# Fitting a minibinder to a HIT family protein

How can a small protein cover an oily patch while accommodating the charged and polar groups around it? This site on a HIT family protein from Actinomycetes poses that problem, with hydrophobic strands bordered by loops that carry histidines, acids and bases.

Target sequence: MSGRTPVTVVAETDAVLAFEHTHPSHPVHIVVMPKQHTPSLVDLGEGGDALLLKVLTVARDVAARVQEEHGAARVTANLGSYQESEHLHIHVTYGHQLESA

Starting binder, 90 residues: MKAKSLKFYYENGEDEVLEIIFESGTKLKLTAKKDGSFSFEIENYNKGSELDELIDVLKKKKKAFLAPIEKNTVLLFVGKETFEFEEVKN

Computed backbone of the complex, before any changes:
């Protein structure tokens, strides 16, 4: 058993990474995040609006693919106590919420 | 990969730092810049352990990105390889 964890990278640009969540909350659960530290949707750090636009452009393209493939998609950004880490994640999801452990 | 201690933080305003203490006592500190270049420091590492693959990859690759995905979980993307570190408490 190696130390590697299989992760599917869905999209990547110089500034943005999108990948399938390793602990998904939904049958389709893709995370889109900036590579540069961005505390939250309402605290963008040094990247500012320009970086946010790059993140949202990738998220939009990912969401469009999910919608085309599955018929629907939800796009979510969490704030405050809903945020699991101090870095902006845009979640693209589809399907019923999975039972959490 | 399970960790006894897992600390992720930002340094100098933008460098990503991950400090891991493994159950074996091995300590790894990885520092990644926003352009993806990185360095690492390791202490108490013994060859023949589950860490061999991780260390080999870190020595061979030039780019890495750290993704904190949950409170106690960080993903490391390095080349085409991905490693997941999860802090486990009793």
């Amino acid at each position: 058993m190696s130390g590697r964890t299989p992760v599917t990278v869905v999209a990547e640009t110089d500034a943005v990474l999108a990948f399938e969540h390793t602990h998904p909350s939904h049958p389709v659960h893709i995370v889109v995040m900036p590579k540069q530290h961005t505390p939250s949707l309402v605290d963008l750090g040094e990247g500012g609006d320009a970086l946010l636009l790059k993140v949202l452009t990738v998220a939009r393209d990912v969401a469009a693919r999910v919608q085309e493939e599955h018929g629907a998609a939800r796009v979510t950004a969490n704030l405050g106590s809903y945020q699991e880490s101090e870095h902006l994640h845009i979640h693209v999801t589809y399907g019923h919420q999975l039972e959490s452990a | 990969m399970k960790a006894k201690s897992l600390k992720f933080y930002y340094e100098n305003g933008e460098d990503e730092v991950l400090e891991i203490i493994f159950e074996s006592g091995t300590k790894l500190k990885l520092t990644a810049k926003k352009d993806g270049s990185f360095s690492f420091e390791i202490e108490n590492y013994n060859k023949g352990s589950e860490l061999d693959e991780l260390i080999d990859v870190l020595k061979k690759k030039k780019k890495a990105f750290l993704a904190p995905i949950e409170k106690n979980t960080v993903l490391l993307f390095v080349g085409k390889e991905t490693f997941e570190f999860e802090e486990v408490k009793n």

The structures and binding effects described here are a computer model's estimates, and none has been measured. Every substitution is in the binder. Each variant is built from, and compared with, the best design so far, called the reference.

## Strand 5 and its neighbors

In strand 5, binder A67 lies against target F19 and M33, while P68 touches target S85 and makes backbone hydrogen bonds to S85 and H89. F83, in strand 7, meets target G3 and R4. Is the A67Q, P68N, F83R variant predicted to bind more strongly or more weakly than the reference?

Far more weakly, with no reliable bound pose. Plausibly, glutamine crowds an oily spot, losing proline loosens the backbone, or arginine repels target R4. Their effects cannot be separated.

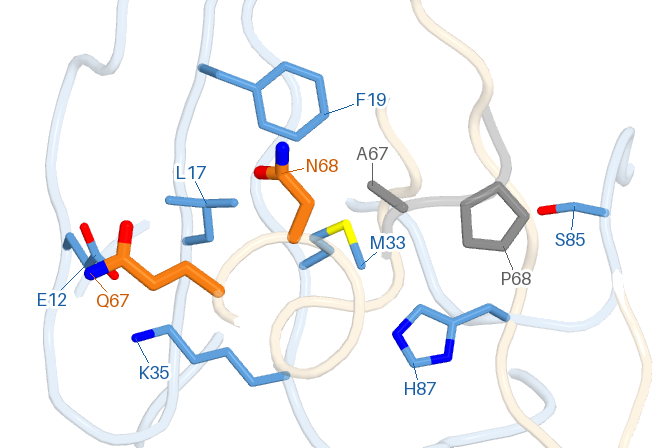
P68N and A67Q overlaid on the reference pose near target F19, M33 and S85, with old side chains gray, new ones orange and target residues blue. The close-ups each come from a single predicted structure, whose polar contacts are dashed; a bond that most other predictions lack is treated as absent in the text.

Binder F65 rests against target K35, and F77, in strand 6, covers target V7, L17 and F19. Would the F65I, F77L variant be expected to bind less well?

Yes, less well. The model cannot place it with confidence. Two broad rings become smaller aliphatic groups, which may leave the surface poorly covered.

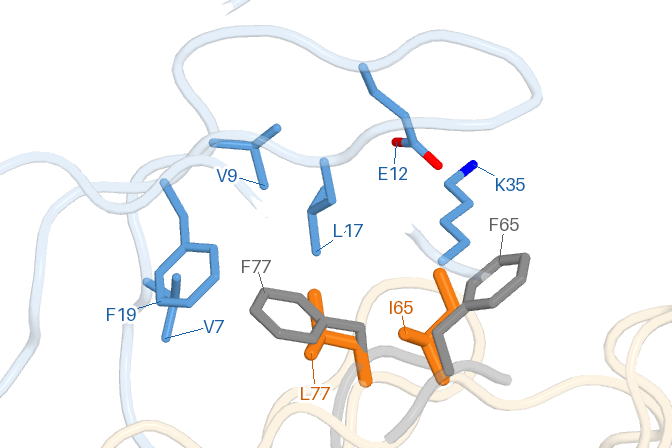
F77L and F65I near target V7, L17, F19 and K35.

Beyond binder P68, with its hold on target S85 and H89, E70 touches target H21 and H23. Assume P68L and E70L are introduced. Is binding predicted to drop?

Yes, sharply, and no dependable pose emerges. Leucine may suit these polar loops poorly. Both variants lacking P68 fare badly, hinting that its rigid ring matters, though neither isolates it.

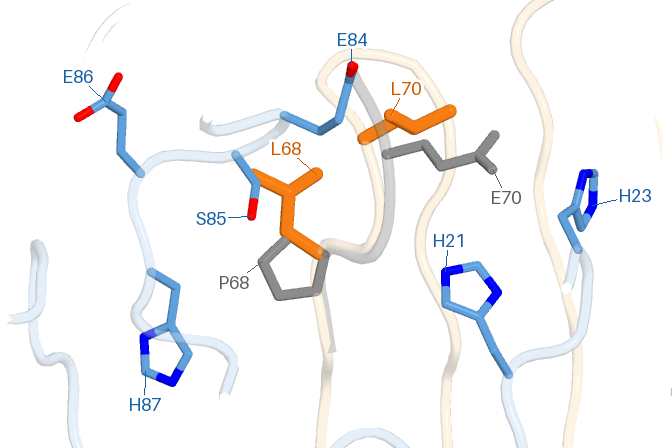
E70L and P68L overlaid on the reference pose near target H21, H23 and S85.

Binder Y10, in strand 1, touches target H37 and hydrogen-bonds to H87. Are Y10F and F65H, the latter beside target K35, likely to hurt the interaction?

No, it is predicted to stay the same. F10 keeps the H37 contact but loses the hydrogen bond, and H65 still meets K35. Binder E16 now hydrogen-bonds to both target histidines, perhaps compensating.

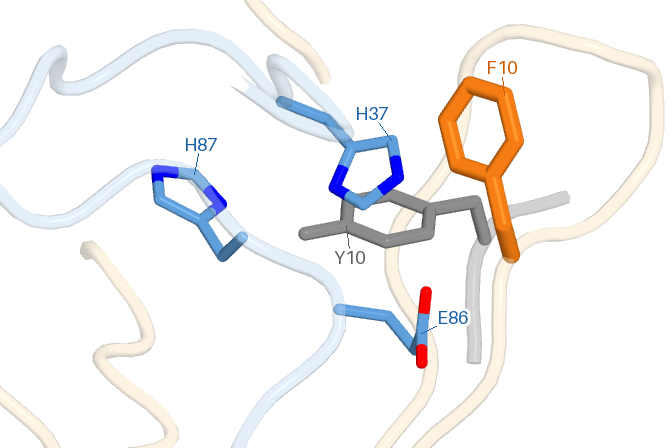
Y10F beside target H37 and H87.

Binder L66 has no lasting target contact, whereas F77 covers target V7, L17 and F19. Is the L66F, F77Y variant a stronger or weaker binder in the model?

Neither, it is about on par. F66 grazes target H87. Y77 keeps L17 and trades V7 and F19 for a hydrogen bond to target E12, apparently an even exchange.

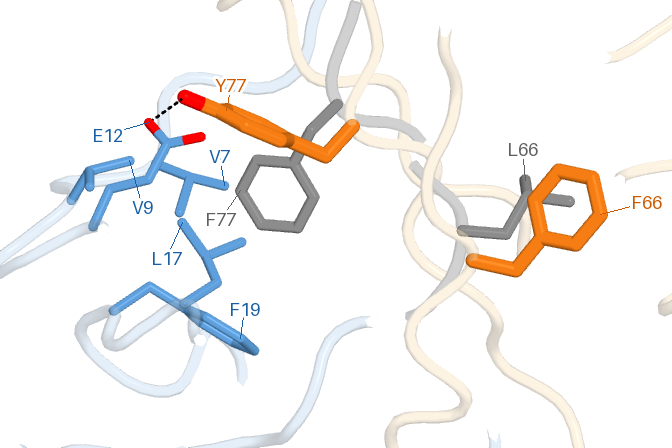
F77Y and L66F, with target V7, E12, L17 and F19.

Binder L75, in strand 6, sits against target V7, F19 and T22. Would L75Q, together with F65M beside target K35, be predicted to bind less well?

Yes, and the pose becomes uncertain. Burying a polar amide against valine and phenylalanine is probably costly, though losing the ring at 65 may contribute.

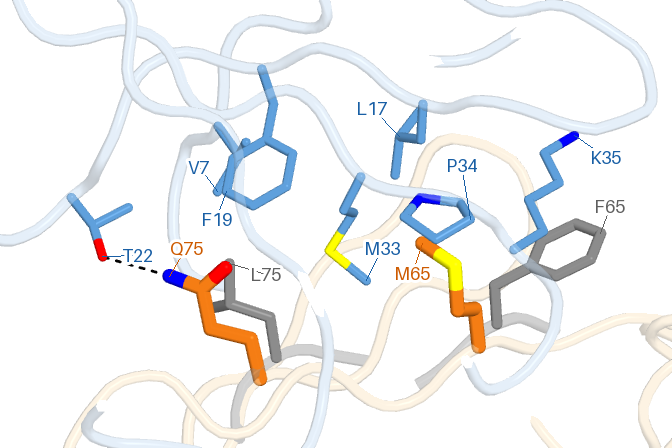
F65M and L75Q near target V7, F19, T22 and K35.

Assume L66P replaces a leucine with no lasting contact, and E70D shortens the acid touching target H21 and H23. Is binding predicted to drop?

No, it is predicted to stay level. P66 makes no lasting contact either. D70 leaves the histidines and approaches the like charge of target E84, while binder T73 picks up H23, possibly offsetting the loss.

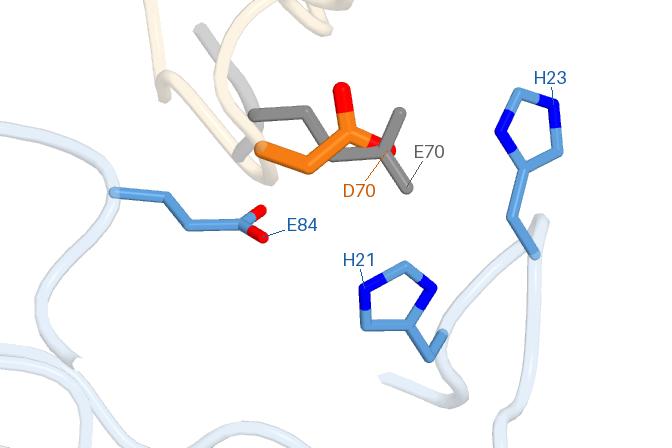
E70D among target H21, H23 and E84.

Binder E16, in strand 2, grazes target K35, F65 rests against it, and F83 meets target G3 and R4. Are E16D, F65Y and F83I likely to hurt the interaction?

No, the prediction hardly changes. D16 makes only glancing contacts, Y65 keeps K35, and I83 shifts to target M1 and G3. Position 65 seems to accept another ring, and 83 another hydrophobic shape.

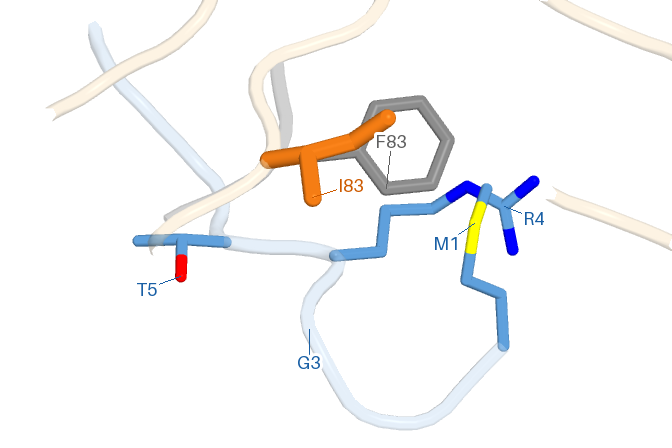
F83I beside target M1, G3 and R4.

## Along the target's N-terminal stretch

Binder E53, in the helix, hydrogen-bonds to target S2 and forms a salt bridge with R4. Binder E84, in strand 7, hydrogen-bonds to target T5 through the backbone, and also to H23. With F77 on the oily patch changed too, is E53V, F77L, E84R predicted to be stronger or weaker?

Weaker, with no trustworthy pose. F77L again accompanies a loss, but removing two acids and adding an arginine near the basic R4 could also explain it.

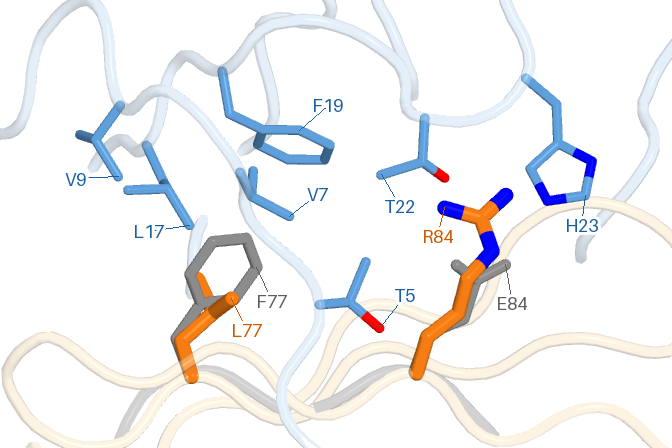
F77L and E84R overlaid on the reference pose near target T5, V7, F19 and H23.

Binder F65 meets target K35, L75 meets V7, F19 and T22, and binder E84 bonds to target T5 and H23. Would F65H, L75F, E84D be expected to bind less well?

Yes, and its placement is unresolved. F65H was tolerated earlier, so suspicion falls on extra bulk at 75 or shorter reach at 84.

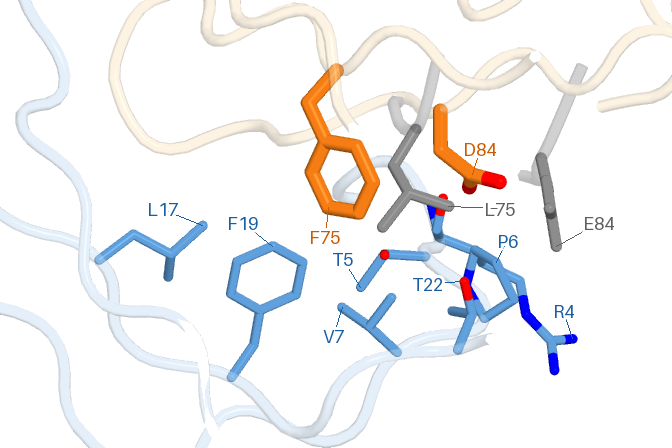
L75F and E84D near target T5, V7, F19 and T22.

Binder K71, in a loop, grazes target E84. In strand 7, E81 forms a salt bridge with target R4, while T82 pairs backbones with target T5 and touches V7. Assume K71D, E81K and T82L are introduced. Is binding predicted to drop?

Yes, and no convincing pose remains. Both charge reversals would set like charges together, and leucine favors a strand less than threonine does.

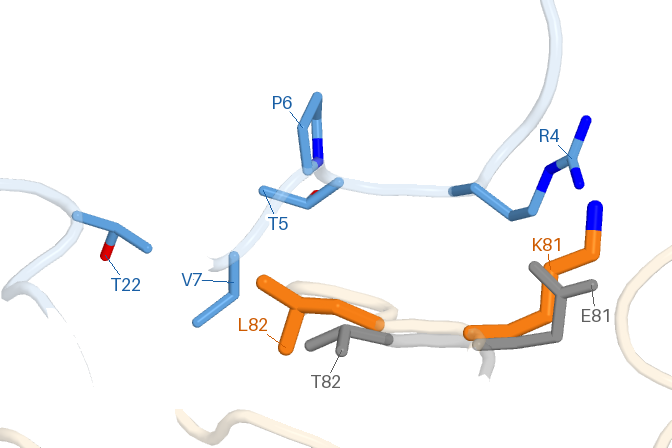
T82L and E81K overlaid on the reference pose near target R4, T5 and V7.

Are K71E and E81K, at the same positions facing target E84 and R4, likely to hurt the interaction with binder T82 intact?

Yes, predicted binding falls, again without a settled pose. The two reversals suffice, probably through repulsion, though either could dominate.

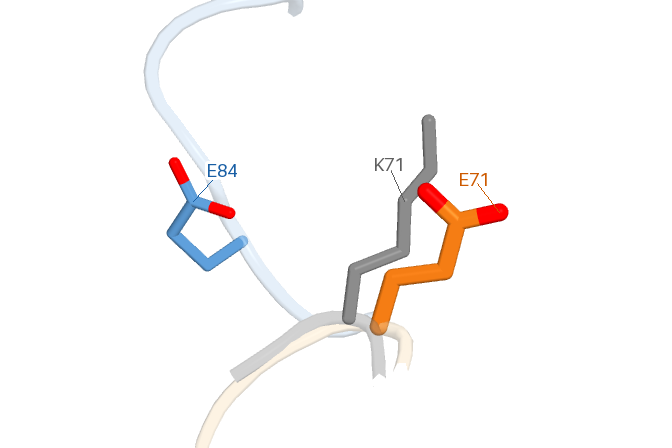
K71E overlaid on the reference pose beside target E84.

Binder M1 touches target G3, E53 bonds to target S2 and R4, and E70 meets target H21 and H23. Is M1S, E53R, E70D predicted to be stronger or weaker?

Neither, it is about level. S1 brushes target M1, R53 lies near the like-charged R4, and D70 touches target E84. The contacts do not explain why these apparent repulsions cost so little.

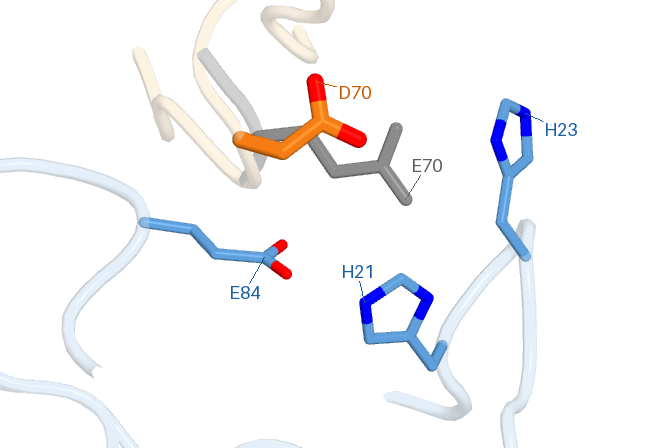
E70D with target H21, H23 and E84.

Binder K34, in a loop, grazes target Q36, while E53 and E81 both form salt bridges with target R4. Would K34P, E53L, E81T be expected to bind less well?

No, about as well. P34 still grazes Q36, L53 touches S2 and R4, and T81 touches R4. Neutral contact can apparently stand in for both salt bridges.

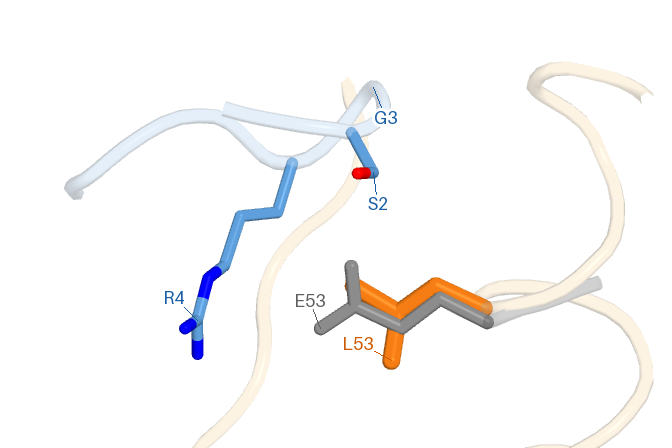
E53L beside target S2, G3 and R4.

## The rim and center of the oily patch

Binder G48, in a loop, has no lasting contact. I69, in strand 5, touches target F19 and H21, and E70 touches H21 and H23. Assume G48D, I69L and E70D are introduced. Is binding predicted to drop?

No, it is predicted to rise, and this variant becomes the reference. L69 keeps only F19, D70 touches target E84, and D48 stays clear, while binder E50 gains target S2 and G3. E70D brought no gain in earlier combinations, so a better fit at 69 or a loop adjustment near 48 seems more likely.

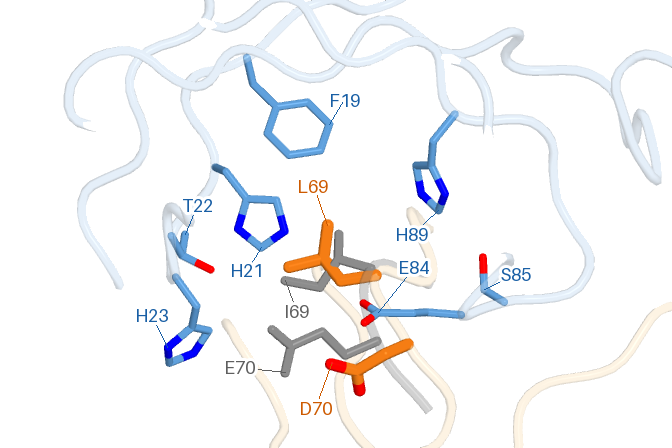
I69L and E70D near target F19, H21, H23 and E84.

Binder I21 and T31, in strands 2 and 3, make no lasting target contact. Are I21E and T31I likely to hurt the interaction?

No, it is predicted to hold steady, so neither is kept. Both remain away from the target, which probably explains the result, although binder E84 gains a hydrogen bond to target T22.

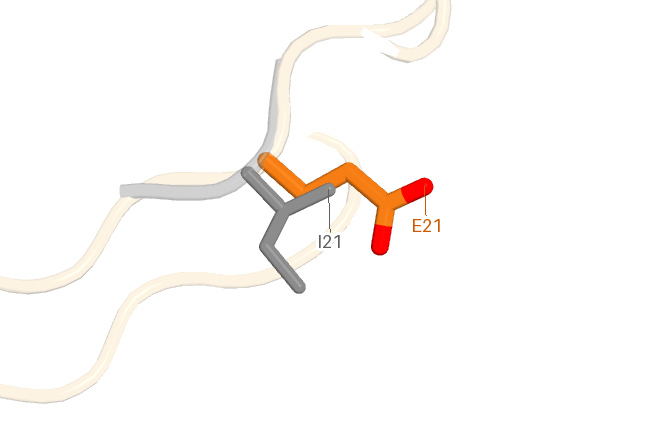
I21E, with no target residue close enough to draw.

Binder E16 grazes target K35, and loop residue N72 has no lasting contact. Is the E16S, N72K variant predicted to be stronger or weaker?

Far stronger, and it becomes the reference. Neither new residue contacts the target steadily. Binder P68 loses its bond to target S85, and binder E84 gains one to T22, but that bond also appeared in the previous, level variant. The contacts leave this gain unexplained, though a less negative binder may suit the target's nearby acids.

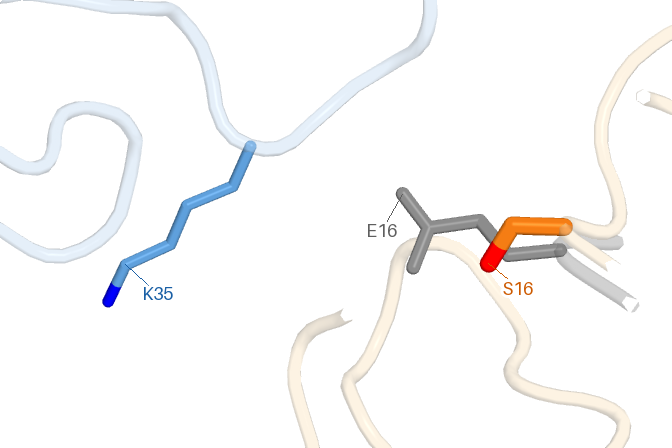
E16S near target K35.

Binder E14, in strand 2, lies near the like charge of target E46, and L75 touches target V7, F19 and T22. Would E14D, L75F be expected to bind less well?

Yes, far less well. D14 stays near E46 and adds target H37, and F75 keeps leucine's partners. However, binder A67 loses target F19, and binder E84 loses its bonds to target T22 and H23. The larger ring may wedge the surfaces apart, although E14D cannot be excluded.

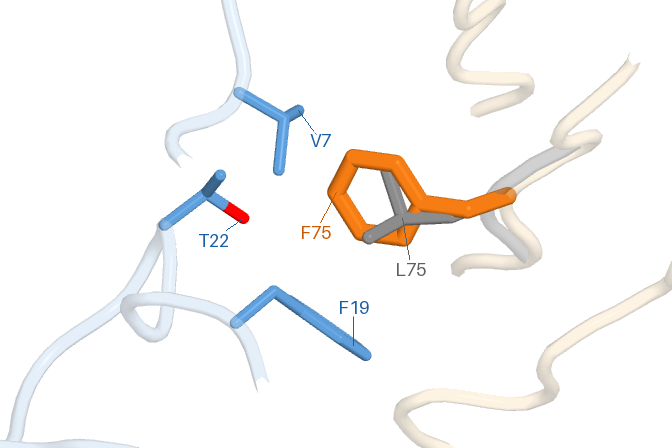
L75F against target V7, F19 and T22.

## What this target wants

The best design carries G48D, I69L and E70D, followed by E16S and N72K. It is predicted to bind far better than the start, with a confidently modelled interface.

Final sequence: MKAKSLKFYYENGEDSVLEIIFESGTKLKLTAKKDGSFSFEIENYNKDSELDELIDVLKKKKKAFLAPLDKKTVLLFVGKETFEFEEVKN

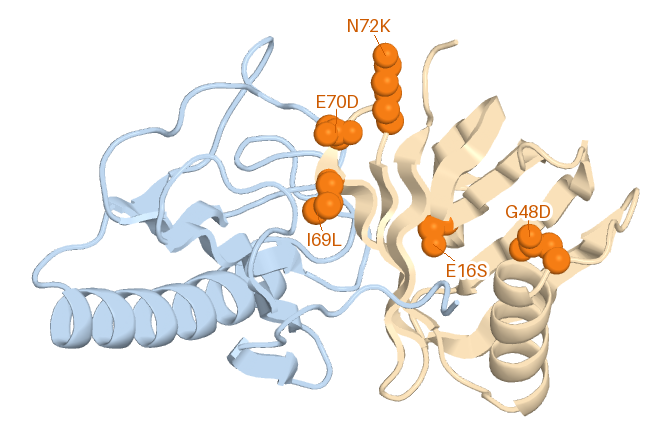
The final complex, with the target pale blue, the binder pale orange and side chains that differ from the start as orange spheres.

The predictions favor a closely fitted hydrophobic center over target V7, L17, F19 and M33: small A67, leucines at 69 and 75, and rings at 65 and 77. Beside it, they favor keeping P68 at target S85 and H89, T82 paired with target T5, and binder E84 reaching T22 and H23. Around target R4, acidic or neutral residues at 81 and hydrophobic ones at 83 are tolerated, and 53 accepts varied chemistry. Serine at 16 and lysine at 72 are worth keeping together.

The predictions disfavor polar or bulkier residues at 75, leucine at 77, replacing P68, and reversing the charges at 71 and 81 together. Because every variant combines substitutions, each preference for a single position remains an inference.